Substitutions in a minibinder against a DUF86 domain-containing protein

The target is a DUF86 domain-containing protein from Chloroflexota, and the sequence used may be a single domain of it.

Target sequence: MPGRDWRFRLDHIVEAIDYILGYTQGLTFEQFCQNSMAVHATIHNFEIVGEAARNVPQALKDQHPEVPWQDMIDMRNVVAHHYFGIELTIIWRTIQNNLPPLAIQIRDILDSHDDV

Starting binder, 89 residues: SIKEEVKERLKDLLKYIKNFTGDKELIEEVLEAMIKYYAEEMPELEDEEIYNDLEEIVEEVLEEIGFSESEIEHWLKVFEEKFIKYLNQ

A model of the two together, with the target as the first chain:
């Protein structure tokens, strides 16, 4: 049971990131801001990423210090709070620049432990 | 207060950017947004008072987060440039 709990959490992270990338694929920033369904679905999935990352066992986090575990947990603060009216810009830049490499990192962890 | 609220929000954003994204252009946009927000929330302040309040906030936040002296000098210069841009709008 404990060994399968961390895989479930990582699966959730990847799934949530894939949803976000799917909702925003082919959009410009302006189109994203005007698409309230994409915005709300994205925010919801950022919260899922943070909650799943919070529940990843510390032992696994220690094995993969290159992954920004705490920053993933803290993402929900950025999406949940009103910050000078710039929160959508921050969300968009995170999606474009940080989520794709993060998804690769998490998939690599899952692939390295496939036979467990 | 508005001033303390702005300081705490700036600290949250700059920690996120420094630690996670590394997106220095986003720091510039945050500074621009902060200036506009503070000016709108504090309509009784003159431009010089707004500048002095925000310069103090920026310097304090950068120090608290652990930016180097050269980085602080850089970002204070960027803040000044963004403030001048705001005044010309």
């Amino acid at each position: 049971m404990p060994g399968r709990d961390w895989r479930f959490r990582l699966d959730h992270i990847v799934e949530a990131i894939d949803y976000i990338l799917g909702y925003t694929q082919g959009l410009t920033f302006e189109q994203f801001c005007q698409n309230s369904m994409a915005v709300h679905a994205t925010i919801h999935n950022f919260e899922i990423v943070g909650e799943a990352a919070r529940n990843v066992p510390q032992a696994l986090k220690d094995q993969h210090p290159e992954v920004p575990w705490q920053d993933m947990i803290d993402m929900r603060n950025v999406v949940a709070h009103h910050y000078f009216g710039i929160e959508l810009t921050i969300i968009w830049r995170t999606i474009q620049n940080n989520l794709p490499p993060l998804a690769i990192q998490i998939r690599d962890i899952l692939d390295s432990h496939d036979d467990v | 207060s508005i001033k303390e609220e702005v300081k705490e929000r700036l600290k949250d954003l700059l920690k996120y950017i420094k630690n996670f994204t590394g997106d220095k252009e986003l720091i510039e946009e945050v500074l621009e947004a902060m200036i506009k927000y503070y000016a709108e929330e504090m309509p009784e302040l003159e431009d010089e008072e707004i500048y002095n309040d925000l310069e103090e906030i920026v310097e304090e936040v950068l120090e608290e987060i652990g930016f180097s002296e050269s980085e602080i000098e850089h970002w204070l210069k960027v803040f000044e440039e963004k403030f001048i841009k705001y005044l010309n709008q």

The site is mostly helical. On the target it includes the hydrophobic Met75, Val78, Ile86 and Ile90, the charged Asp71 and Arg93, and the loop residues Pro68, Tyr83 and Phe84. The binder meets it with helix 1, helix 2 and the loop between them. All structures and binding changes here are computed, not measured. Each candidate is built on and compared with the parent, the best design so far.

Candidate 1. Applying p.Asp12Met, p.Tyr16Leu and p.Met34Trp yields a predicted looser binder. In helix 1, Asp12 hydrogen-bonds to target Tyr83, whereas Met12 only rests against target Asn77. Tyr16 lies on target Met75, Val78 and Ile90 and hydrogen-bonds to Thr94; Leu16 keeps Met75 and Val78 but trades the others for Asp71. In helix 2, bulky Trp34 gives up the methionine's contact with target Phe84, which binder Val6 and Arg9 also leave. Poorer coverage of the target's aromatic loop may contribute to the loss. The parent stays.

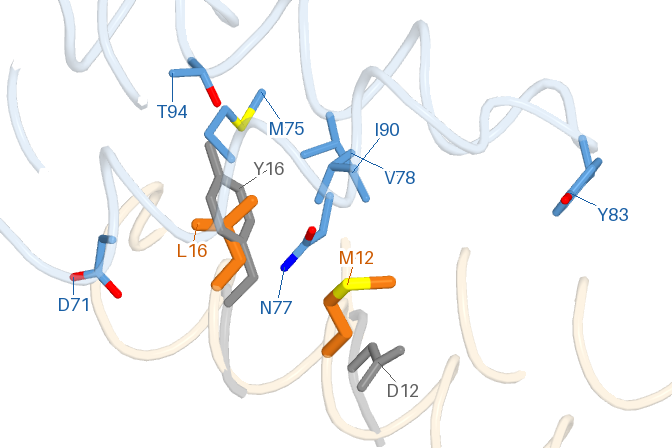
The site of p.Tyr16Leu and p.Asp12Met, with old side chains in gray, new ones in orange and target residues, including Met75, Val78, Tyr83 and Ile90, in blue. Dashes in these pictures mark polar contacts in a single prediction; the text goes by what most predictions agree on, which may be fewer bonds.

Candidate 2. With the parent as baseline, p.Tyr16Phe, p.Met34Val and p.Glu59Arg raise predicted affinity. Phe16 loses the hydrogen bond to target Thr94 but keeps its ring on Met75, Val78 and Ile90, a greasy patch that plausibly needs no hydroxyl. Val34 still touches target Phe84, and position 59, in helix 3, has no lasting target contact either way. Binder Leu10 now reaches target Phe84, Leu13 reaches Val78, and Glu25 pairs with Arg93. No single substitution can take the credit, and all three pass into the new parent.

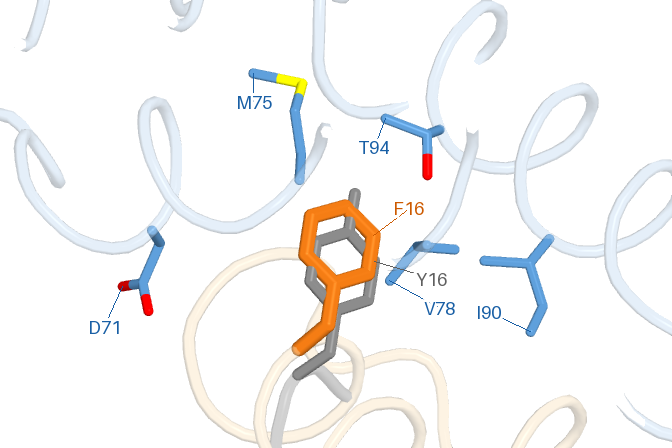
A close view of p.Tyr16Phe with target Met75, Val78, Ile90 and Thr94.

Candidate 3. The model suggests that p.Phe16Met with p.Glu25Arg leaves affinity about where it was. Met16 stays on target Met75 and Val78 and exchanges Ile90 for Asp74, so a long, flexible hydrophobe seems a workable substitute for the ring. In helix 2, Arg25 loses the glutamate's salt bridge to target Arg93. That bridge may be dispensable, although new contacts from binder Arg9 to target Val78 and Glu87 could mask a cost. The parent is unchanged.

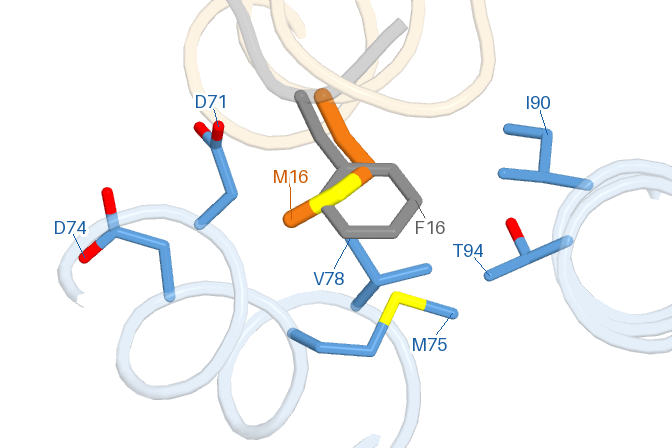
Here p.Phe16Met appears with target Asp74, Met75, Val78 and Ile90.

Candidate 4. Swap in p.Phe16Ser, p.Leu26Met and p.Glu29Ser and the design ends up a weaker binder in the prediction. Small, polar Ser16 only grazes target Met75 and Val78, which the ring covers in the parent. In helix 2, Leu26 sits on target Thr89, Ile90 and Arg93; Met26 exchanges Arg93 for Ile86. Ser29 loses the glutamate's salt bridge to target Arg93. Less buried hydrophobic surface and a missing charge pair are both plausible causes, and the candidate is dropped.

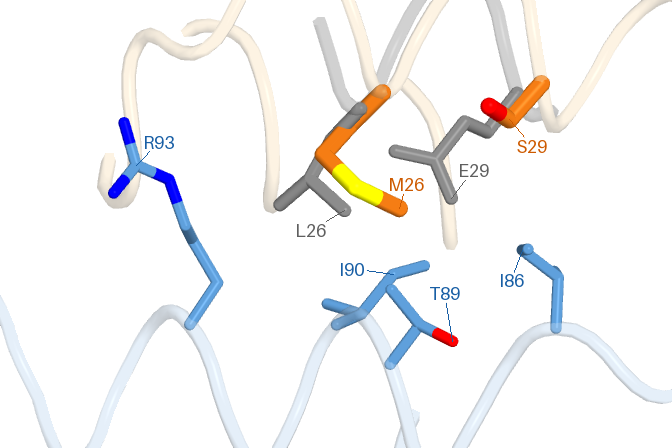
The substitutions p.Leu26Met and p.Glu29Ser beside target Ile86, Thr89, Ile90 and Arg93.

Candidate 5. The pair p.Phe20Glu and p.Leu26Tyr is evaluated for binding, and the computed call is strongly unfavorable. Phe20, in helix 1, nestles among target Pro68, Asp71, Met75, Thr94, Asn98 and Leu102. Glu20 loses that packing and places a negative charge near Asp71, which should repel it. Tyr26 keeps only target Arg93 of the leucine's partners. Binder Leu13 also leaves target Ile90, and binder Asp23 loses its salt bridge to Arg93. The parent stands.

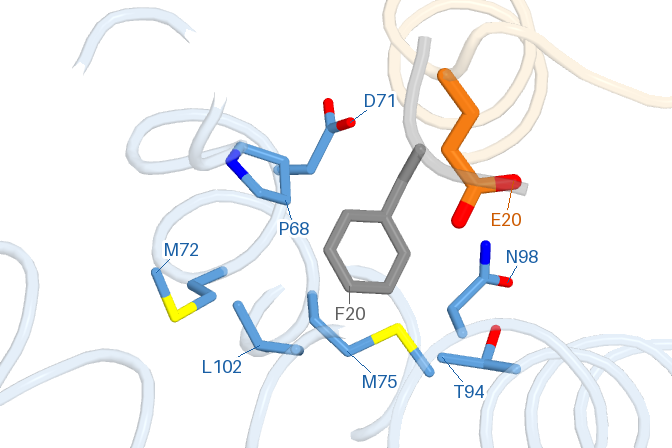
The surroundings of p.Phe20Glu, including target Pro68, Asp71, Met75 and Leu102.

Candidate 6. Given p.Leu62Met, p.Trp75Tyr and p.Lys85Glu, modelled binding stays about level. These positions, in binder helices 3 and 4, make no sustained contact with the target before or after. The bridge from binder Glu25 to target Arg93 disappears, again suggesting that it matters little. None of the three is kept.

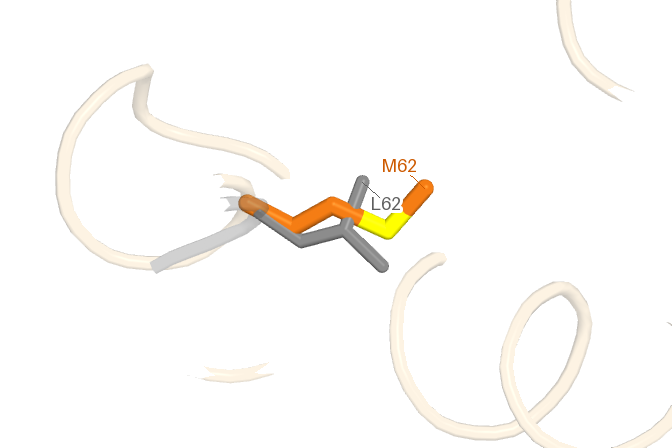
A close view of p.Leu62Met, with no target residue near enough to draw.

Candidate 7. Introducing p.Asp23Tyr, p.Glu25Ile and p.Leu26Val is predicted to yield a much looser binder. Loop residue Asp23 and nearby Glu25 both form salt bridges with target Arg93 in the parent; Tyr23 has no steady partner, and Ile25 just brushes the arginine. The shorter Val26 touches Arg93 but no longer target Thr89 or Ile90. Losing charge pairing and hydrophobic reach together probably accounts for the size of the drop. The parent remains.

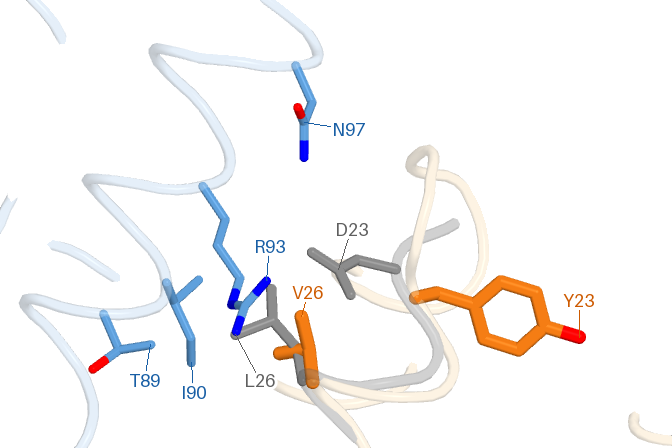
The substitutions p.Leu26Val and p.Asp23Tyr with target Thr89, Ile90, Arg93 and Asn97.

Candidate 8. Relative to the parent, p.Phe20Ile and p.Glu25Asp sharply lower predicted affinity. Ile20 retains only target Asp71 from the phenylalanine's pocket, and the shorter Asp25 scarcely reaches target Arg93. Since the bridge from position 25 is lost in candidates 3 and 6 without evident harm, position 20 is the likelier cause. Hydrophobicity alone seems insufficient there, as a branched side chain lacks the ring's reach and flat face. Neither substitution is retained.

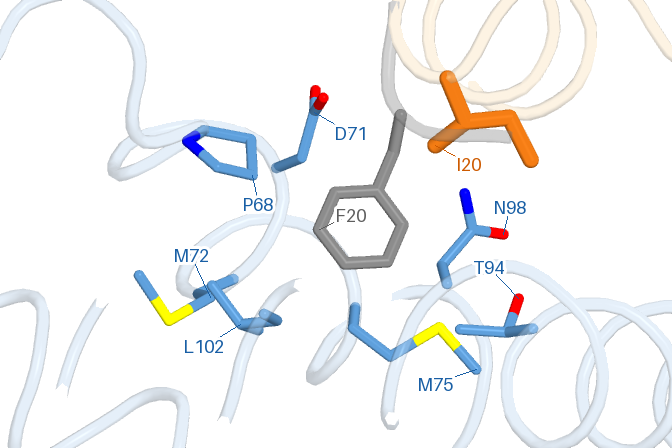
Here p.Phe20Ile is seen with target Pro68, Asp71, Met75, Asn98 and Leu102.

Candidate 9. According to the model, p.Gly22Lys leaves affinity higher than before. Neither glycine nor lysine at this loop position holds a contact with the target, so the contacts do not explain the gain. Replacing glycine may restrict the loop between the two binding helices, but that is conjecture. This candidate becomes the parent.

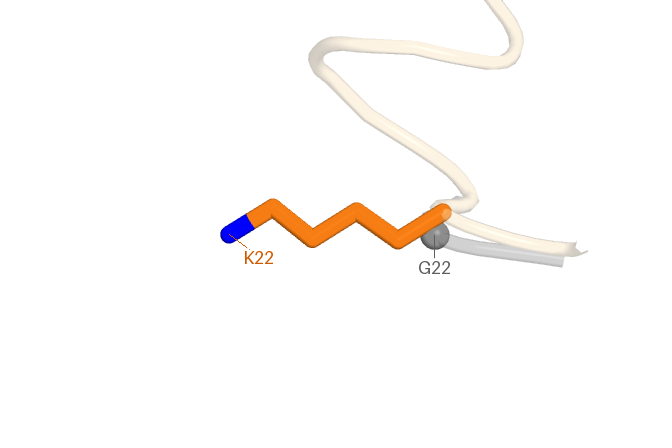
A close view of p.Gly22Lys, with no target residue within drawing range.

Candidate 10. With p.Glu5Met swapped in, the design is expected to be a weaker binder. In the parent, Glu5 of helix 1 hydrogen-bonds to target Tyr83. Methionine cannot replace the carboxylate as an acceptor and finds no other partner, while binder Phe20 also loses touch with target Met75. As the only substitution, it suggests that a polar partner for Tyr83 is useful. Glu5 stays.

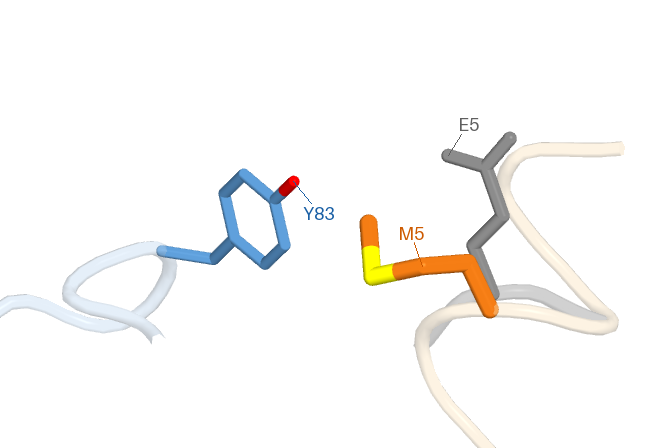
The substitution p.Glu5Met alongside target Tyr83.

Candidate 11. For p.Glu25Tyr with p.Leu26Pro, the computed verdict on binding is unfavorable. Tyr25 spreads over target Ile86, Thr89, Ile90 and Arg93, where this parent's glutamate hardly touches Arg93. Pro26, however, abandons the leucine's packing and only skims the arginine. Proline also lacks a backbone amide hydrogen and may disturb helix 2. The tyrosine covers the vacated surface but apparently does not make up for it, so the parent is kept.

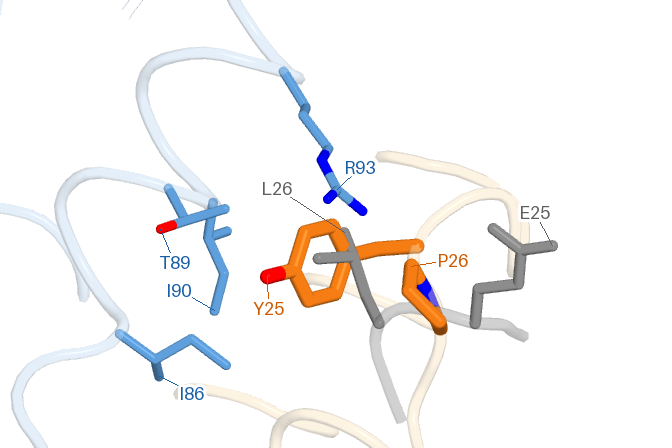
The substitutions p.Glu25Tyr and p.Leu26Pro with target Ile86, Thr89, Ile90 and Arg93, the old binder laid onto the new pose.

Candidate 12. Predicted binding drops with p.Val30Ile. Val30, in helix 2, rests on target Ile86, and the larger isoleucine adds Ile90. Binder Asp12 also gains a hydrogen bond to target Tyr83. However, binder Arg9 loses its hydrogen bonds to the backbone of target Asn77, Val78 and His81, bonding to that of His82 instead. The extra methylene may shift the binder enough to unseat this arginine, so more local packing need not mean a better interface. Val30 stays.

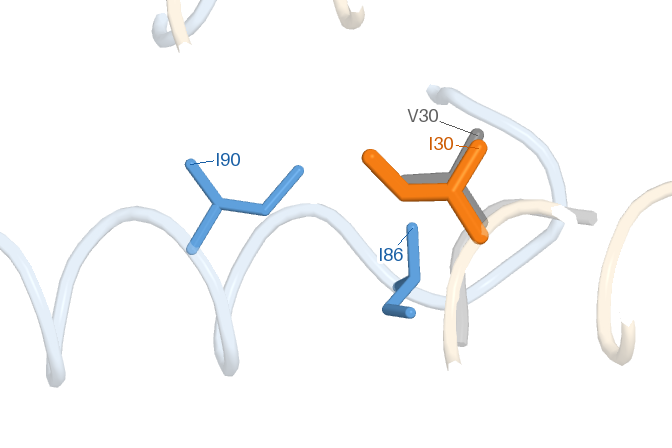
A close view of p.Val30Ile with target Ile86 and Ile90.

Candidate 13. Together, p.Leu10Phe, p.Asp23Gly and p.Leu26Phe yield a far looser binder in the model. Phe10, in helix 1, touches target Phe84 just as leucine does. Gly23 removes the salt bridge to target Arg93, and Phe26 keeps Arg93 but misses Thr89 and Ile90, like the tyrosine tried there earlier. Binder Arg9 again loses its backbone hydrogen bonds to the target. The cost cannot be divided among these changes, and none is carried forward.

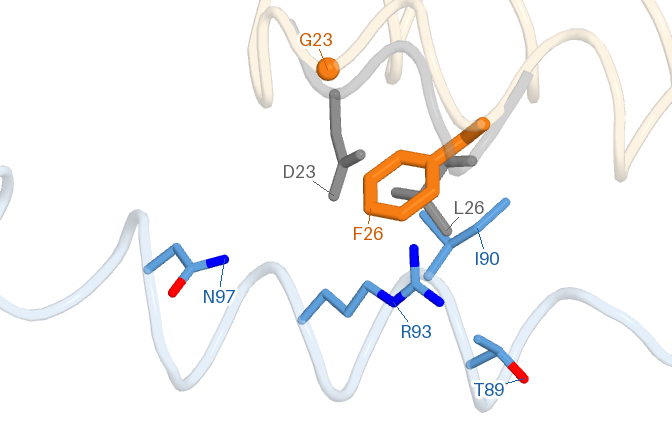
The substitutions p.Leu26Phe and p.Asp23Gly beside target Thr89, Ile90 and Arg93.

Candidate 14. Against the parent, p.Phe20His and p.Leu26Lys greatly lower computed affinity. The binder cannot be placed with confidence, so the new contacts are unknown. The substitutions put a smaller, polar ring in place of the one against target Pro68, Met75 and Leu102, and a positive charge in place of the leucine beside target Arg93. Either could plausibly undermine docking. The parent holds.

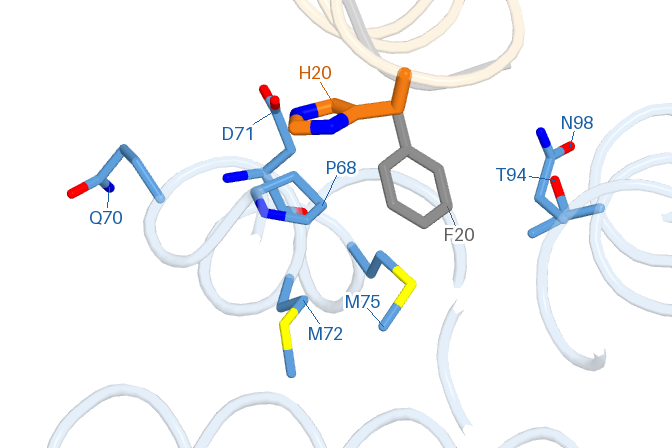
Here p.Phe20His appears with target Pro68, Asp71, Met75 and Asn98, the variant laid onto the earlier design's pose.

Candidate 15. The model indicates that p.Asp12Glu with p.Ile72Gln leaves affinity higher than before. Position 12 only brushes target Asn77 and Val78 with either acid, and position 72, in helix 4, has no steady contact. The contacts offer no explanation, though glutamate and glutamine generally suit helices better than the residues they replace. Both enter the new parent.

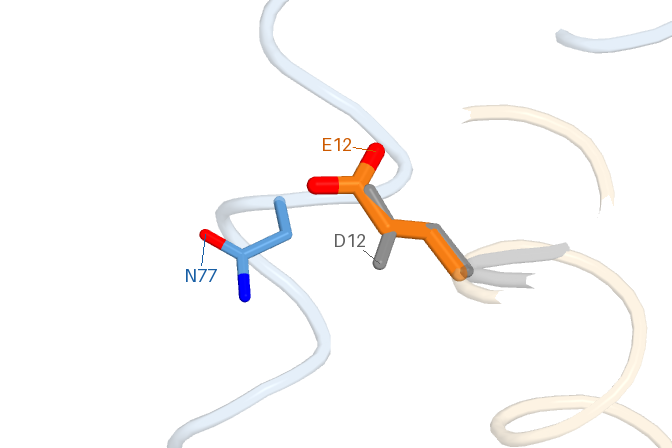
The substitution p.Asp12Glu next to target Asn77.

Candidate 16. Swap in p.Asp23Glu and p.Glu25Ala and the result is a predicted weaker binder. Glu23 preserves the salt bridge to target Arg93, adds packing against it and hydrogen-bonds to target Asn97, while Ala25 gives up its own bridge. Binder Thr21 leaves target Asn98, and binder Leu26 leaves Thr89. The longer acid may displace the loop, but the two effects cannot be separated. The parent stays.

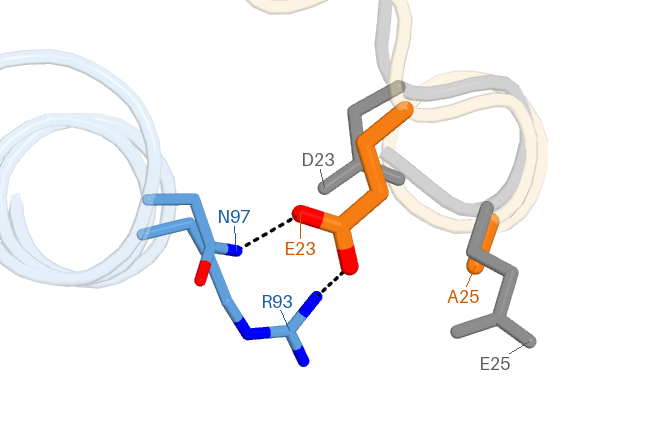
The substitutions p.Asp23Glu and p.Glu25Ala with target Arg93 and Asn97.

The best design is candidate 15, carrying p.Asp12Glu, p.Tyr16Phe, p.Gly22Lys, p.Met34Val, p.Glu59Arg and p.Ile72Gln. It is predicted to bind far better than the start, with a confidently modelled interface.

Final binder: SIKEEVKERLKELLKFIKNFTKDKELIEEVLEAVIKYYAEEMPELEDEEIYNDLEEIVREVLEEIGFSESEQEHWLKVFEEKFIKYLNQ

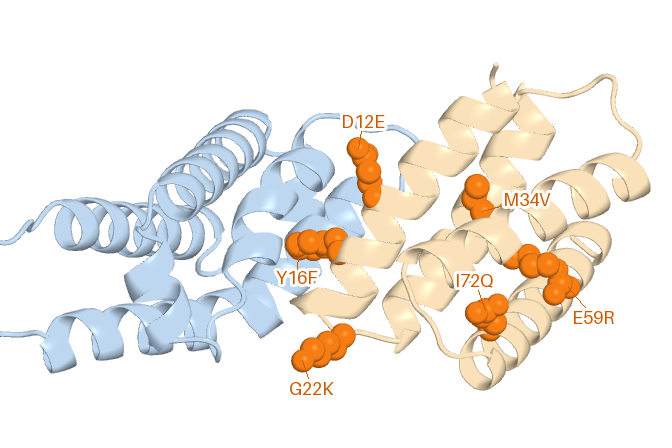
The whole final complex, with the target pale blue, the binder pale orange and side chains that differ from the start as orange spheres.

For this target, the predictions favor a hydrophobic face with polar contacts at its edges. They favor phenylalanine at binder position 20, in the pocket by target Pro68, Met75 and Leu102, and leucine at 26, against target Thr89, Ile90 and Arg93. Every candidate replacing either fares worse, though always with other substitutions present. Position 16 suits a large hydrophobe, phenylalanine or perhaps methionine, over target Met75 and Val78. Binder Val6, Leu10, Leu13, Val34 and Tyr37 surround target Phe84, and position 30 prefers valine to isoleucine against target Ile86.

At the edges, the predictions favor binder Glu5 for target Tyr83, Arg9 for the target backbone around Val78, and Asp23 and Glu29 for target Arg93, with the acid at 25 apparently more expendable. Lysine is preferred to glycine at 22 despite making no steady contact. They argue against shrinking the hydrophobic anchors or making them polar, placing like charges beside target Asp71, stripping the acids from around Arg93, and adding bulk that gains one contact while dislodging others.